# Nanobody variants against an (S)-ureidoglycine aminohydrolase cupin domain-containing protein

Target sequence, possibly one domain of the full protein: MSNLTFVDQNNLPEPRKGQPAPDRLVEGNPQFLSWDIAQTADGVVRSGVWEATPGAYRSIKGETFEVCVILSGVSELTEDGCEPRRIGAGDSFVMHPGFVGTWKVIETTRKLWVCRD

Starting nanobody (VHH) sequence: QVQLQESGGGLVQPGGSLRLSCAASGFTLGDYDMSWVRQAPGEGREWVSSITGGEGNLWYADSVKGRFTIARDNVKNTLYLLMDSLKSDDTAVYYCAKGRGLLLKSDRTYWGQGTQVTVSS

Modelled complex:
Amino acid sequence: MSNLTFVDQNNLPEPRKGQPAPDRLVEGNPQFLSWDIAQTADGVVRSGVWEATPGAYRSIKGETFEVCVILSGVSELTEDGCEPRRIGAGDSFVMHPGFVGTWKVIETTRKLWVCRD
Amino acid sequence: QVQLQESGGGLVQPGGSLRLSCAASGFTLGDYDMSWVRQAPGEGREWVSSITGGEGNLWYADSVKGRFTIARDNVKNTLYLLMDSLKSDDTAVYYCAKGRGLLLKSDRTYWGQGTQVTVSS
């Protein structure tokens, strides 16, 4: 069994479909797709691909540490109390534990992510 | 000790509704990803729905989206699966589990004992 996994965006399997809970919805009706790629045996470190259609929702990380790379699309990420930041293809950032803010999807956005709970 | 206890299953006619519950103890349910998984007789386990810890984002398999609703009550430390428009294909033992994704295929997560849902005319 190989210890190397490739992420082929042009050949992703069936995604899981999701949406924000009603009390986290800010604007529109954003719909999520998620593809799980890999995780450690204990599931503490996970990685995958996520996609969202236009709309806005509350992004709350709690204890999660998440590294994100935007693969396509345009979004705006606003930490509570801070100025909005536009994000698009090629941008990368970290949402640290305790992050609370709003993710506004302007054009359908896809990201590669790695997180630790 | 982490424990999960499902309830609310039963016999129901097609088109009917049920609410499954999963009482959690030993951890704060709202802080973790939680999932419902089902297993029909002679079949493998099939993921049904998940709710993410913290944010509470809701995820559904194609076969149940629009008919099932996952929810949690952090006061009662309980996970729910509200099932509407039930079909015979929904007949299975339903398990709740701590985690989502590939963790559900490992030996390192916690499962309840399951509750039987039977949909028959």

The site lies mostly on target strands: R16 to P20, F32 to Q39, R46, W50 and Y57 to I60. Nearby loops and the helical residue R24 border it. In the starting design, CDR2 runs along target K17 and Q19, backbone to backbone, while CDR3 lies near target D36 to D42. Numbering is sequential along each chain and follows no antibody scheme.

All structures and binding changes here are computed predictions, not measurements. Each trial mutates the parent, meaning the best design so far, and is compared with it.

## Trial 1: G56V and L58Q

The predicted binding call for G56V with L58Q is about no change. In the parent's CDR2, G56 grazes target A21, while L58 rests against A21 and shares a backbone hydrogen bond with target Q19. The variant docks differently, with V56 making no lasting contact and Q58 just reaching target R16. The tie therefore says little about either mutation in the original pose, and neither is kept.

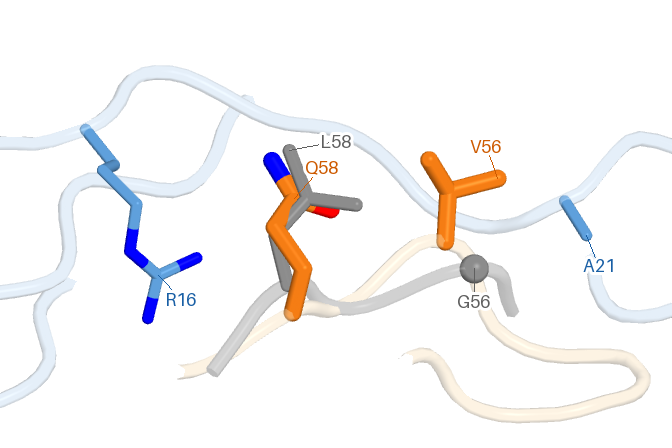
L58Q and G56V near target R16 and A21, with the old binder laid onto the new pose, old side chains in gray, new ones in orange and target residues in blue. Only one of the repeated predictions is pictured each time, with dashes for its possible hydrogen bonds; some don't hold up in repeat predictions, and the text doesn't count them.

## Trial 2: L58E and R108S

Relative to the parent, L58E with R108S makes a poorer predicted binder. The pair removes the leucine beside target A21 and the CDR3 arginine that leans on target A41 and D42. The variant cannot be placed reliably, so its contacts are unknown and the loss cannot be assigned to either mutation.

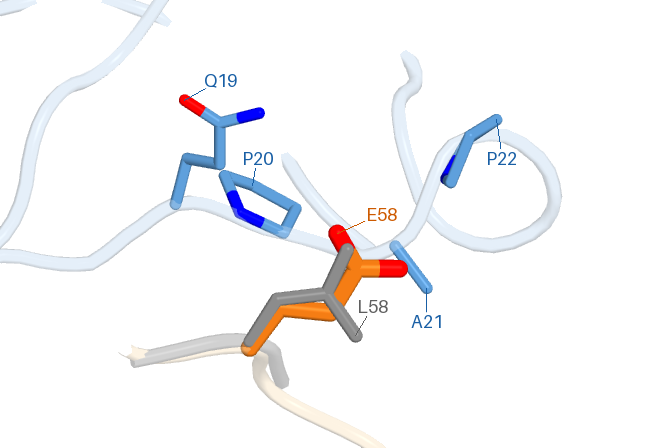
L58E beside target Q19, P20, A21 and P22.

## Trial 3: L102V and S106K

Against the target, L102V with S106K is predicted to make an essentially unchanged binder. In CDR3, L102 lies against target A38 and Q39, with a backbone hydrogen bond to Q39, whereas V102 only brushes target R16 and D36. Binder S106 skims target A41, and K106 finds no regular partner. Elsewhere, binder L103 settles against target Q39, perhaps compensating, and binder W59 loses contact with target L33. The parent stays.

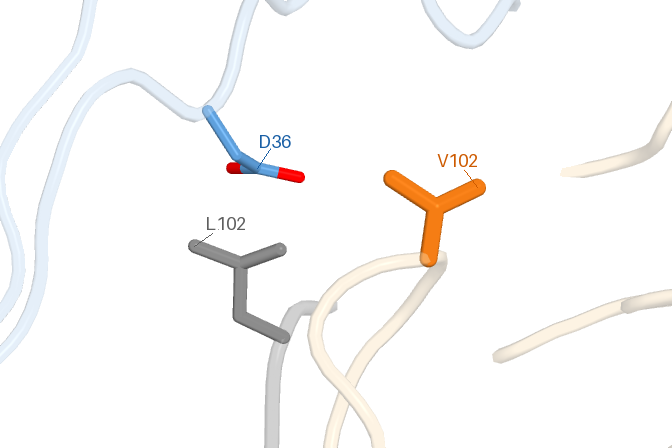
L102V near target D36, with the old binder laid onto the new pose.

## Trial 4: L58T

After L58T, the predicted affinity is lower. No dependable pose shows whether the contacts with target Q19 and A21 survive. Threonine can make the same backbone hydrogen bond as leucine, so its shorter, more polar side chain is the likelier cause.

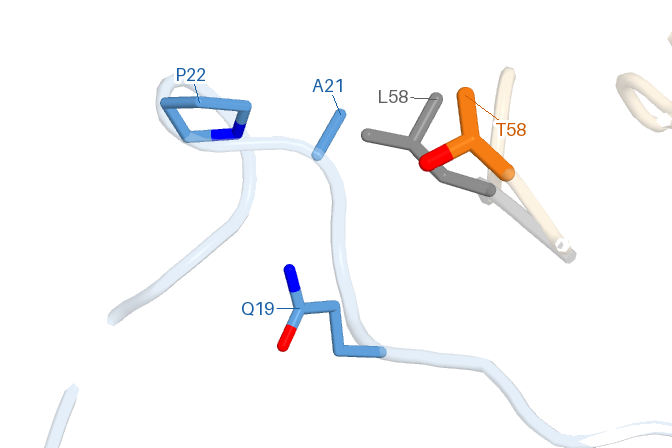
L58T beside target Q19, A21 and P22.

## Trial 5: W59N

W59N is expected to make the binder inferior to the parent. The CDR2 tryptophan spreads across target R16, K17, G18, F32, L33 and S34. The variant's placement is uncertain, but a small amide probably cannot cover both strands as the indole ring does.

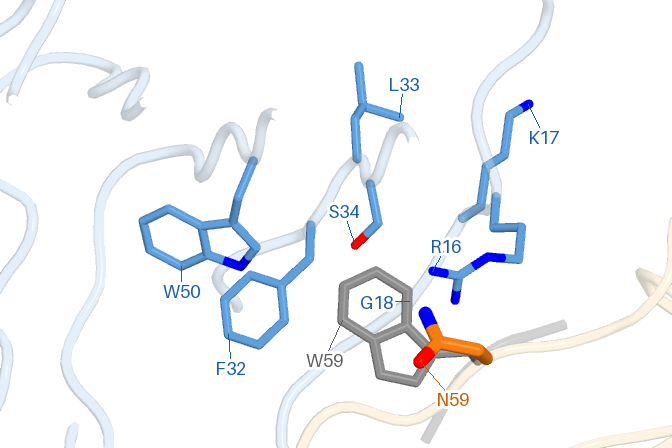
W59N among target R16 to G18, F32 to S34 and W50.

## Trial 6: G56F

The computed effect of G56F on binding is negative. Binder G56 sits just within reach of target A21, and the variant has no well-defined docking. A phenyl ring may be too bulky here, or it may distort CDR2.

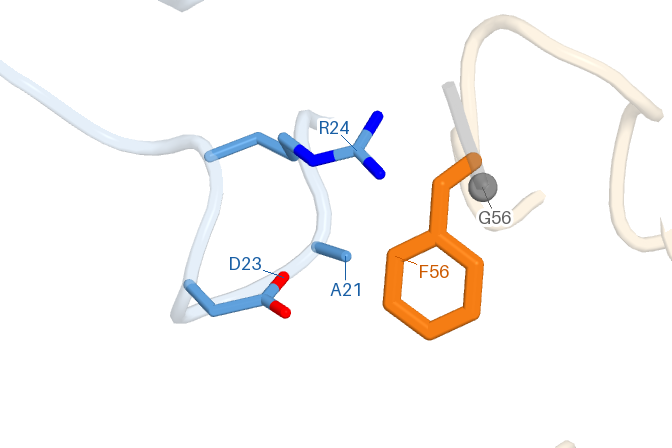
G56F near target A21, D23 and R24.

## Trial 7: E55L

The predicted binding call for E55L is a loss. In CDR2, E55 forms a salt bridge with target K61, fits against target S59 and I60, and hydrogen-bonds to S59 and the I60 backbone. Its own backbone bonds to target R24. The variant's contacts are unresolved, but leucine can supply none of the carboxylate's polar interactions, which plausibly explains the result.

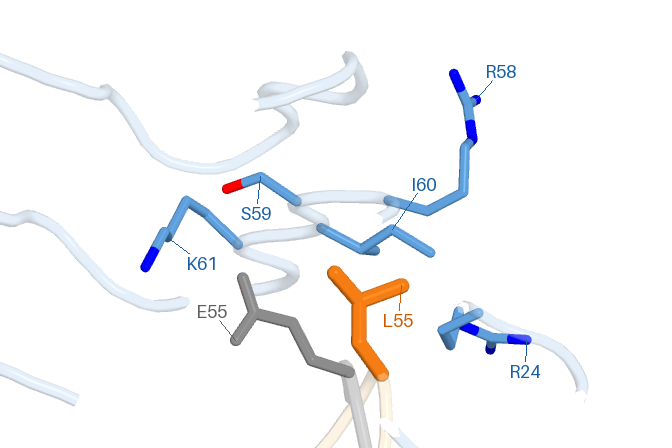
E55L near target R24 and R58 to K61, with the variant laid onto the parent's pose.

## Trial 8: L58V and R108Y

Compared with the parent, L58V with R108Y gives a poorer binder in the model. The mutations replace the side chains that meet target A21 and target A41 and D42, and no trustworthy complex emerges. Valine branches close to the backbone, like the threonine of trial 4, and may share its problem, though R108Y could also contribute.

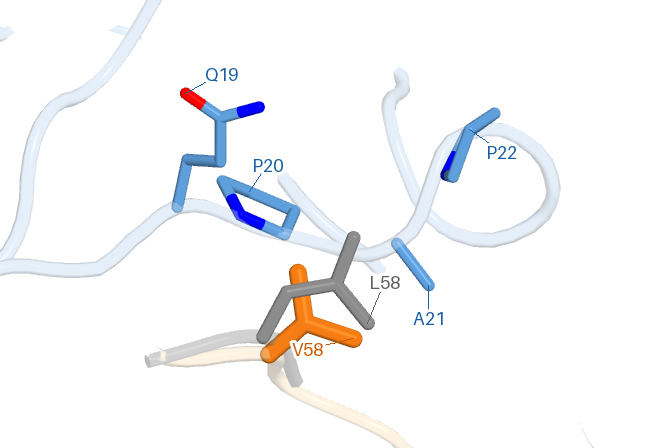
L58V beside target Q19, P20, A21 and P22.

## Trial 9: S50W

S50W makes for a worse predicted binder. Binder S50, in CDR2, has no persistent target contact, and the variant's pose is unclear, so contacts do not explain the loss. The large ring might crowd neighbors such as binder W47, which rests on target R16.

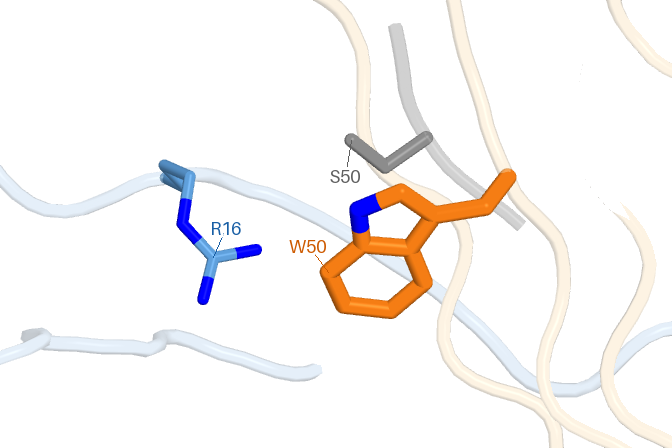
S50W near target R16.

## Trial 10: L103S

After L103S, the modelled affinity is higher. In CDR3, L103 only skirts target Q39, A41, D42 and G43, and S103 keeps a light touch on Q39. The salt bridge between binder R100 and target D36 disappears, so the contacts offer no clear reason for the gain. A small hydroxyl side chain may suit this fairly polar edge better than a poorly buried leucine. L103S is carried forward, and this variant replaces the starting design as parent.

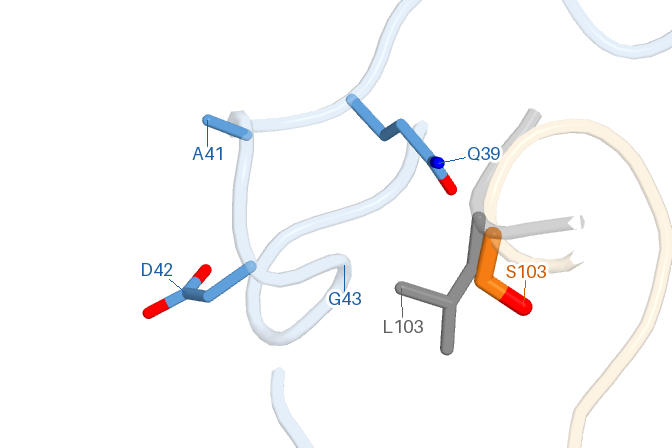
L103S beside target Q39, A41, D42 and G43.

## Trial 11: G56Q

G56Q is predicted to leave the binder far inferior to its new parent. Glycine's glancing contact with target A21 gives way to an uncertain pose. Polar glutamine and nonpolar phenylalanine both lose here, which suggests that size matters more than polarity.

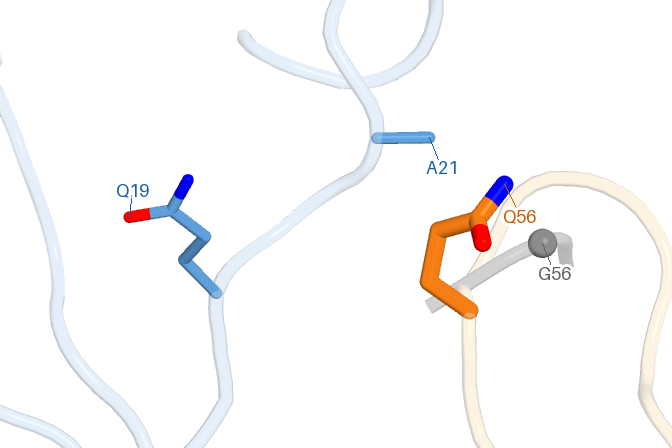
G56Q near target Q19 and A21.

## Trial 12: L58K

The computed effect of L58K on binding is strongly negative. A long, charged side chain replaces the leucine against target A21, and the model settles on no clear arrangement. Lysine presumably matches this small nonpolar contact poorly.

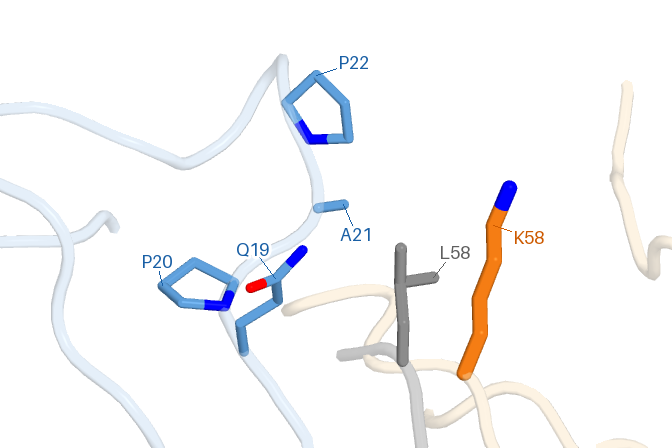
L58K beside target Q19, P20, A21 and P22.

## Trial 13: E55W

The predicted binding call for E55W is a large loss. Like leucine, tryptophan lacks the carboxylate that engages target S59, I60 and K61. Its bulk may add a steric penalty, although the variant's geometry is too doubtful to show one.

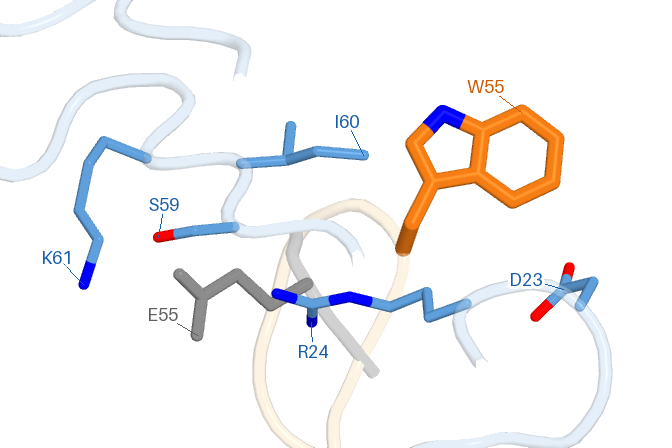
E55W near target D23, R24, S59, I60 and K61.

## Trial 14: E55K

Relative to the parent, E55K makes a poorer predicted binder. A positive charge replaces the partner of target K61, and no reliable pose results. Repulsion is plausible, but the loss is smaller than with tryptophan, so charge alone does not set the order. What every substitution here shares is removal of the carboxylate.

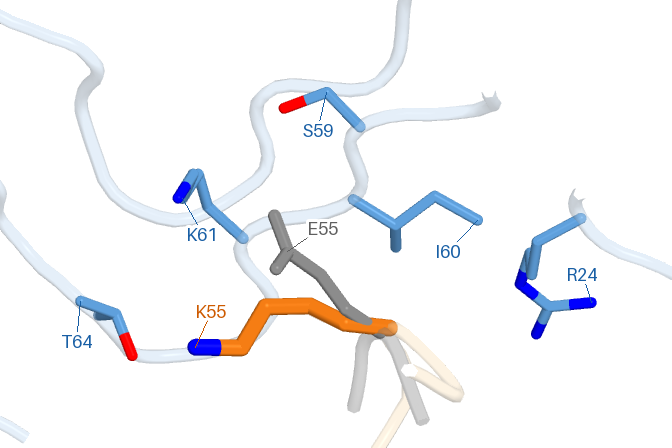
E55K near target R24, S59, I60, K61 and T64.

## Trial 15: W59L

Against the target, W59L is expected to make a much worse binder. The indole that spans target R16 to G18 and F32 to S34 is gone, and the new contacts cannot be established. Hydrophobic character alone appears insufficient on this broad surface.

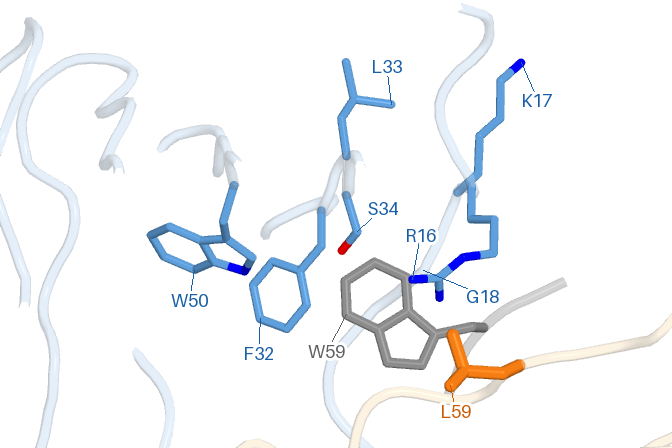
W59L among target R16 to G18, F32 to S34 and W50.

## Trial 16: W59H

After W59H, the predicted affinity is much lower. Histidine offers the same target strands a smaller, more polar ring, and the docking is again uncertain. Together with the asparagine and leucine results, this points to a need for tryptophan's large, flat face.

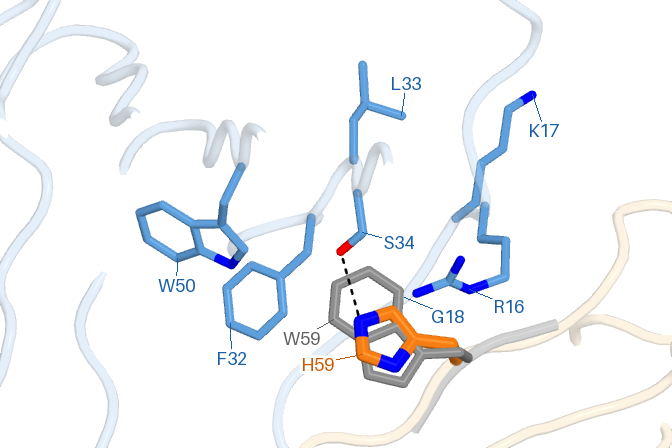
W59H among target R16 to G18, F32 to S34 and W50.

## Trial 17: G56A and N57Q

G56A with N57Q is predicted to make the binder superior to the parent. Where G56 merely grazes target A21, A56 forms a backbone-to-backbone hydrogen bond with it and nestles against target R24. Binder Q57 meets target F32, as N57 does.

Elsewhere, binder W59 reaches target W50, and binder L102 gains a backbone hydrogen bond to target D36. Binder E55 now presses against target K61 but loses its backbone bond to target R24. Alanine may steady CDR2 without the bulk of phenylalanine or glutamine, but neither mutation is tested alone, so the credit belongs to the pair. Both join L103S in the parent.

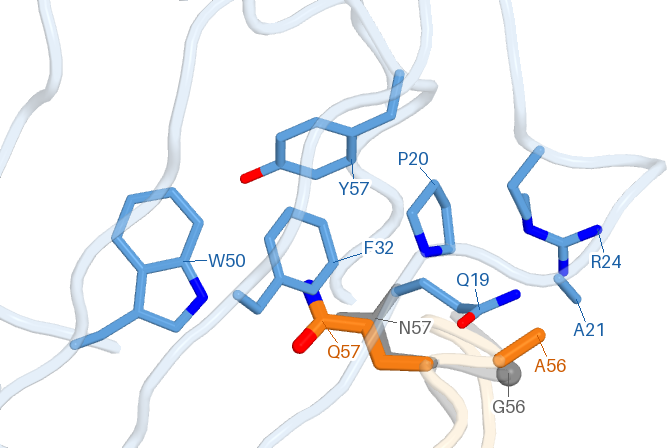
N57Q and G56A among target Q19 to A21, R24, F32, W50 and Y57.

## Trial 18: L58F

The modelled effect of L58F on binding is strongly negative. Phenylalanine preserves the nonpolar character of the residue facing target A21, yet the variant has no convincing placement. Leucine's shape therefore seems to matter as well as its hydrophobicity, and L58 stays.

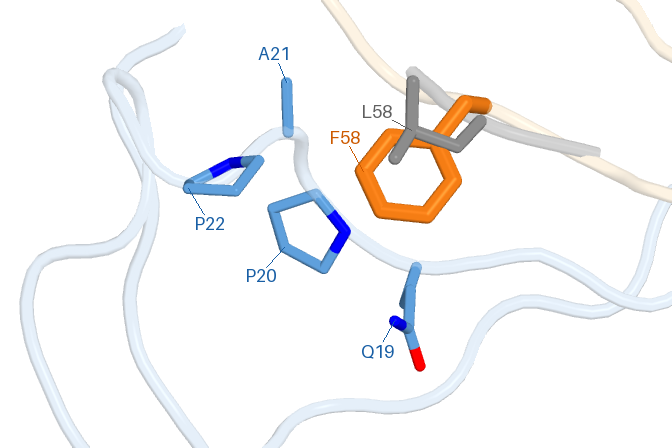
L58F beside target Q19, P20, A21 and P22.

## Trial 19: R100H

The predicted binding call for R100H is a gain. In the parent, CDR3 residue R100 lies close to the like charge of target R46 and no longer has its salt bridge to target D36. H100 makes only a faint contact with target R16. Histidine is mostly uncharged at neutral pH, so relief of repulsion is the likely explanation. R100H is kept.

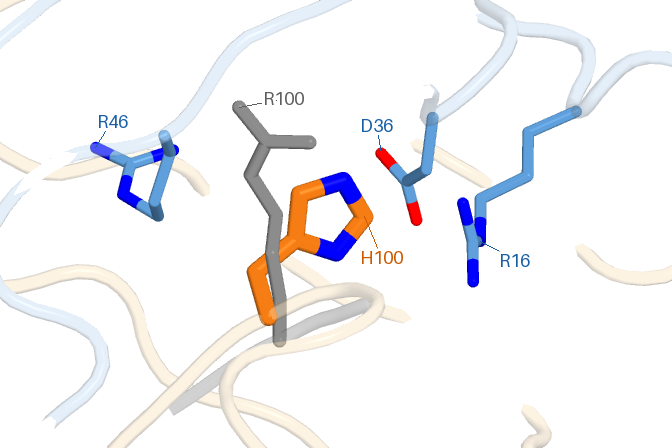
R100H near target R16, D36 and R46.

## The design with G56A, N57Q, R100H and L103S

The best design of the series has this sequence: QVQLQESGGGLVQPGGSLRLSCAASGFTLGDYDMSWVRQAPGEGREWVSSITGGEAQLWYADSVKGRFTIARDNVKNTLYLLMDSLKSDDTAVYYCAKGHGLSLKSDRTYWGQGTQVTVSS

It ranks far above the starting design in predicted binding, and its interface is modelled with confidence. In this complex, the backbones of binder G54 and E55 hydrogen-bond to target R24, and that of binder S103 bonds to target Q39.

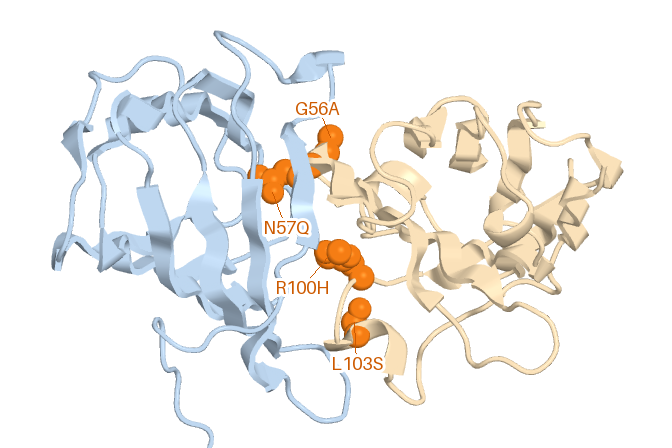
The whole final complex, with the target in pale blue, the binder in pale orange and the side chains that differ from the start as orange spheres.

## What this target wants from a binder

The predictions favor an interface centered on CDR2 and the adjoining framework, where binder A56, L58 and Y60 pair backbones with target A21, Q19 and K17, respectively. They favor glutamate at binder position 55 for target S59, I60 and K61, leucine at 58 against target A21, and tryptophan at 59 across the strands carrying target R16 and F32. Alanine at 56 and glutamine at 57 are favored as a pair. Salt bridges from binder D33 to target R46 and from binder D62 to target K17 flank this core, though no trial tests them.

CDR3 appears more adaptable. The predictions prefer histidine to an unpaired arginine at binder position 100, and serine to leucine at 103. Binder L102 covers target D36, A38 and Q39 in the final complex, although valine is tolerated there alongside S106K in the starting design.

The predictions argue against removing the carboxylate at binder position 55, shrinking W59, replacing L58, or adding large side chains at 50 or 56. They also suggest keeping unpaired positive charge away from target R46.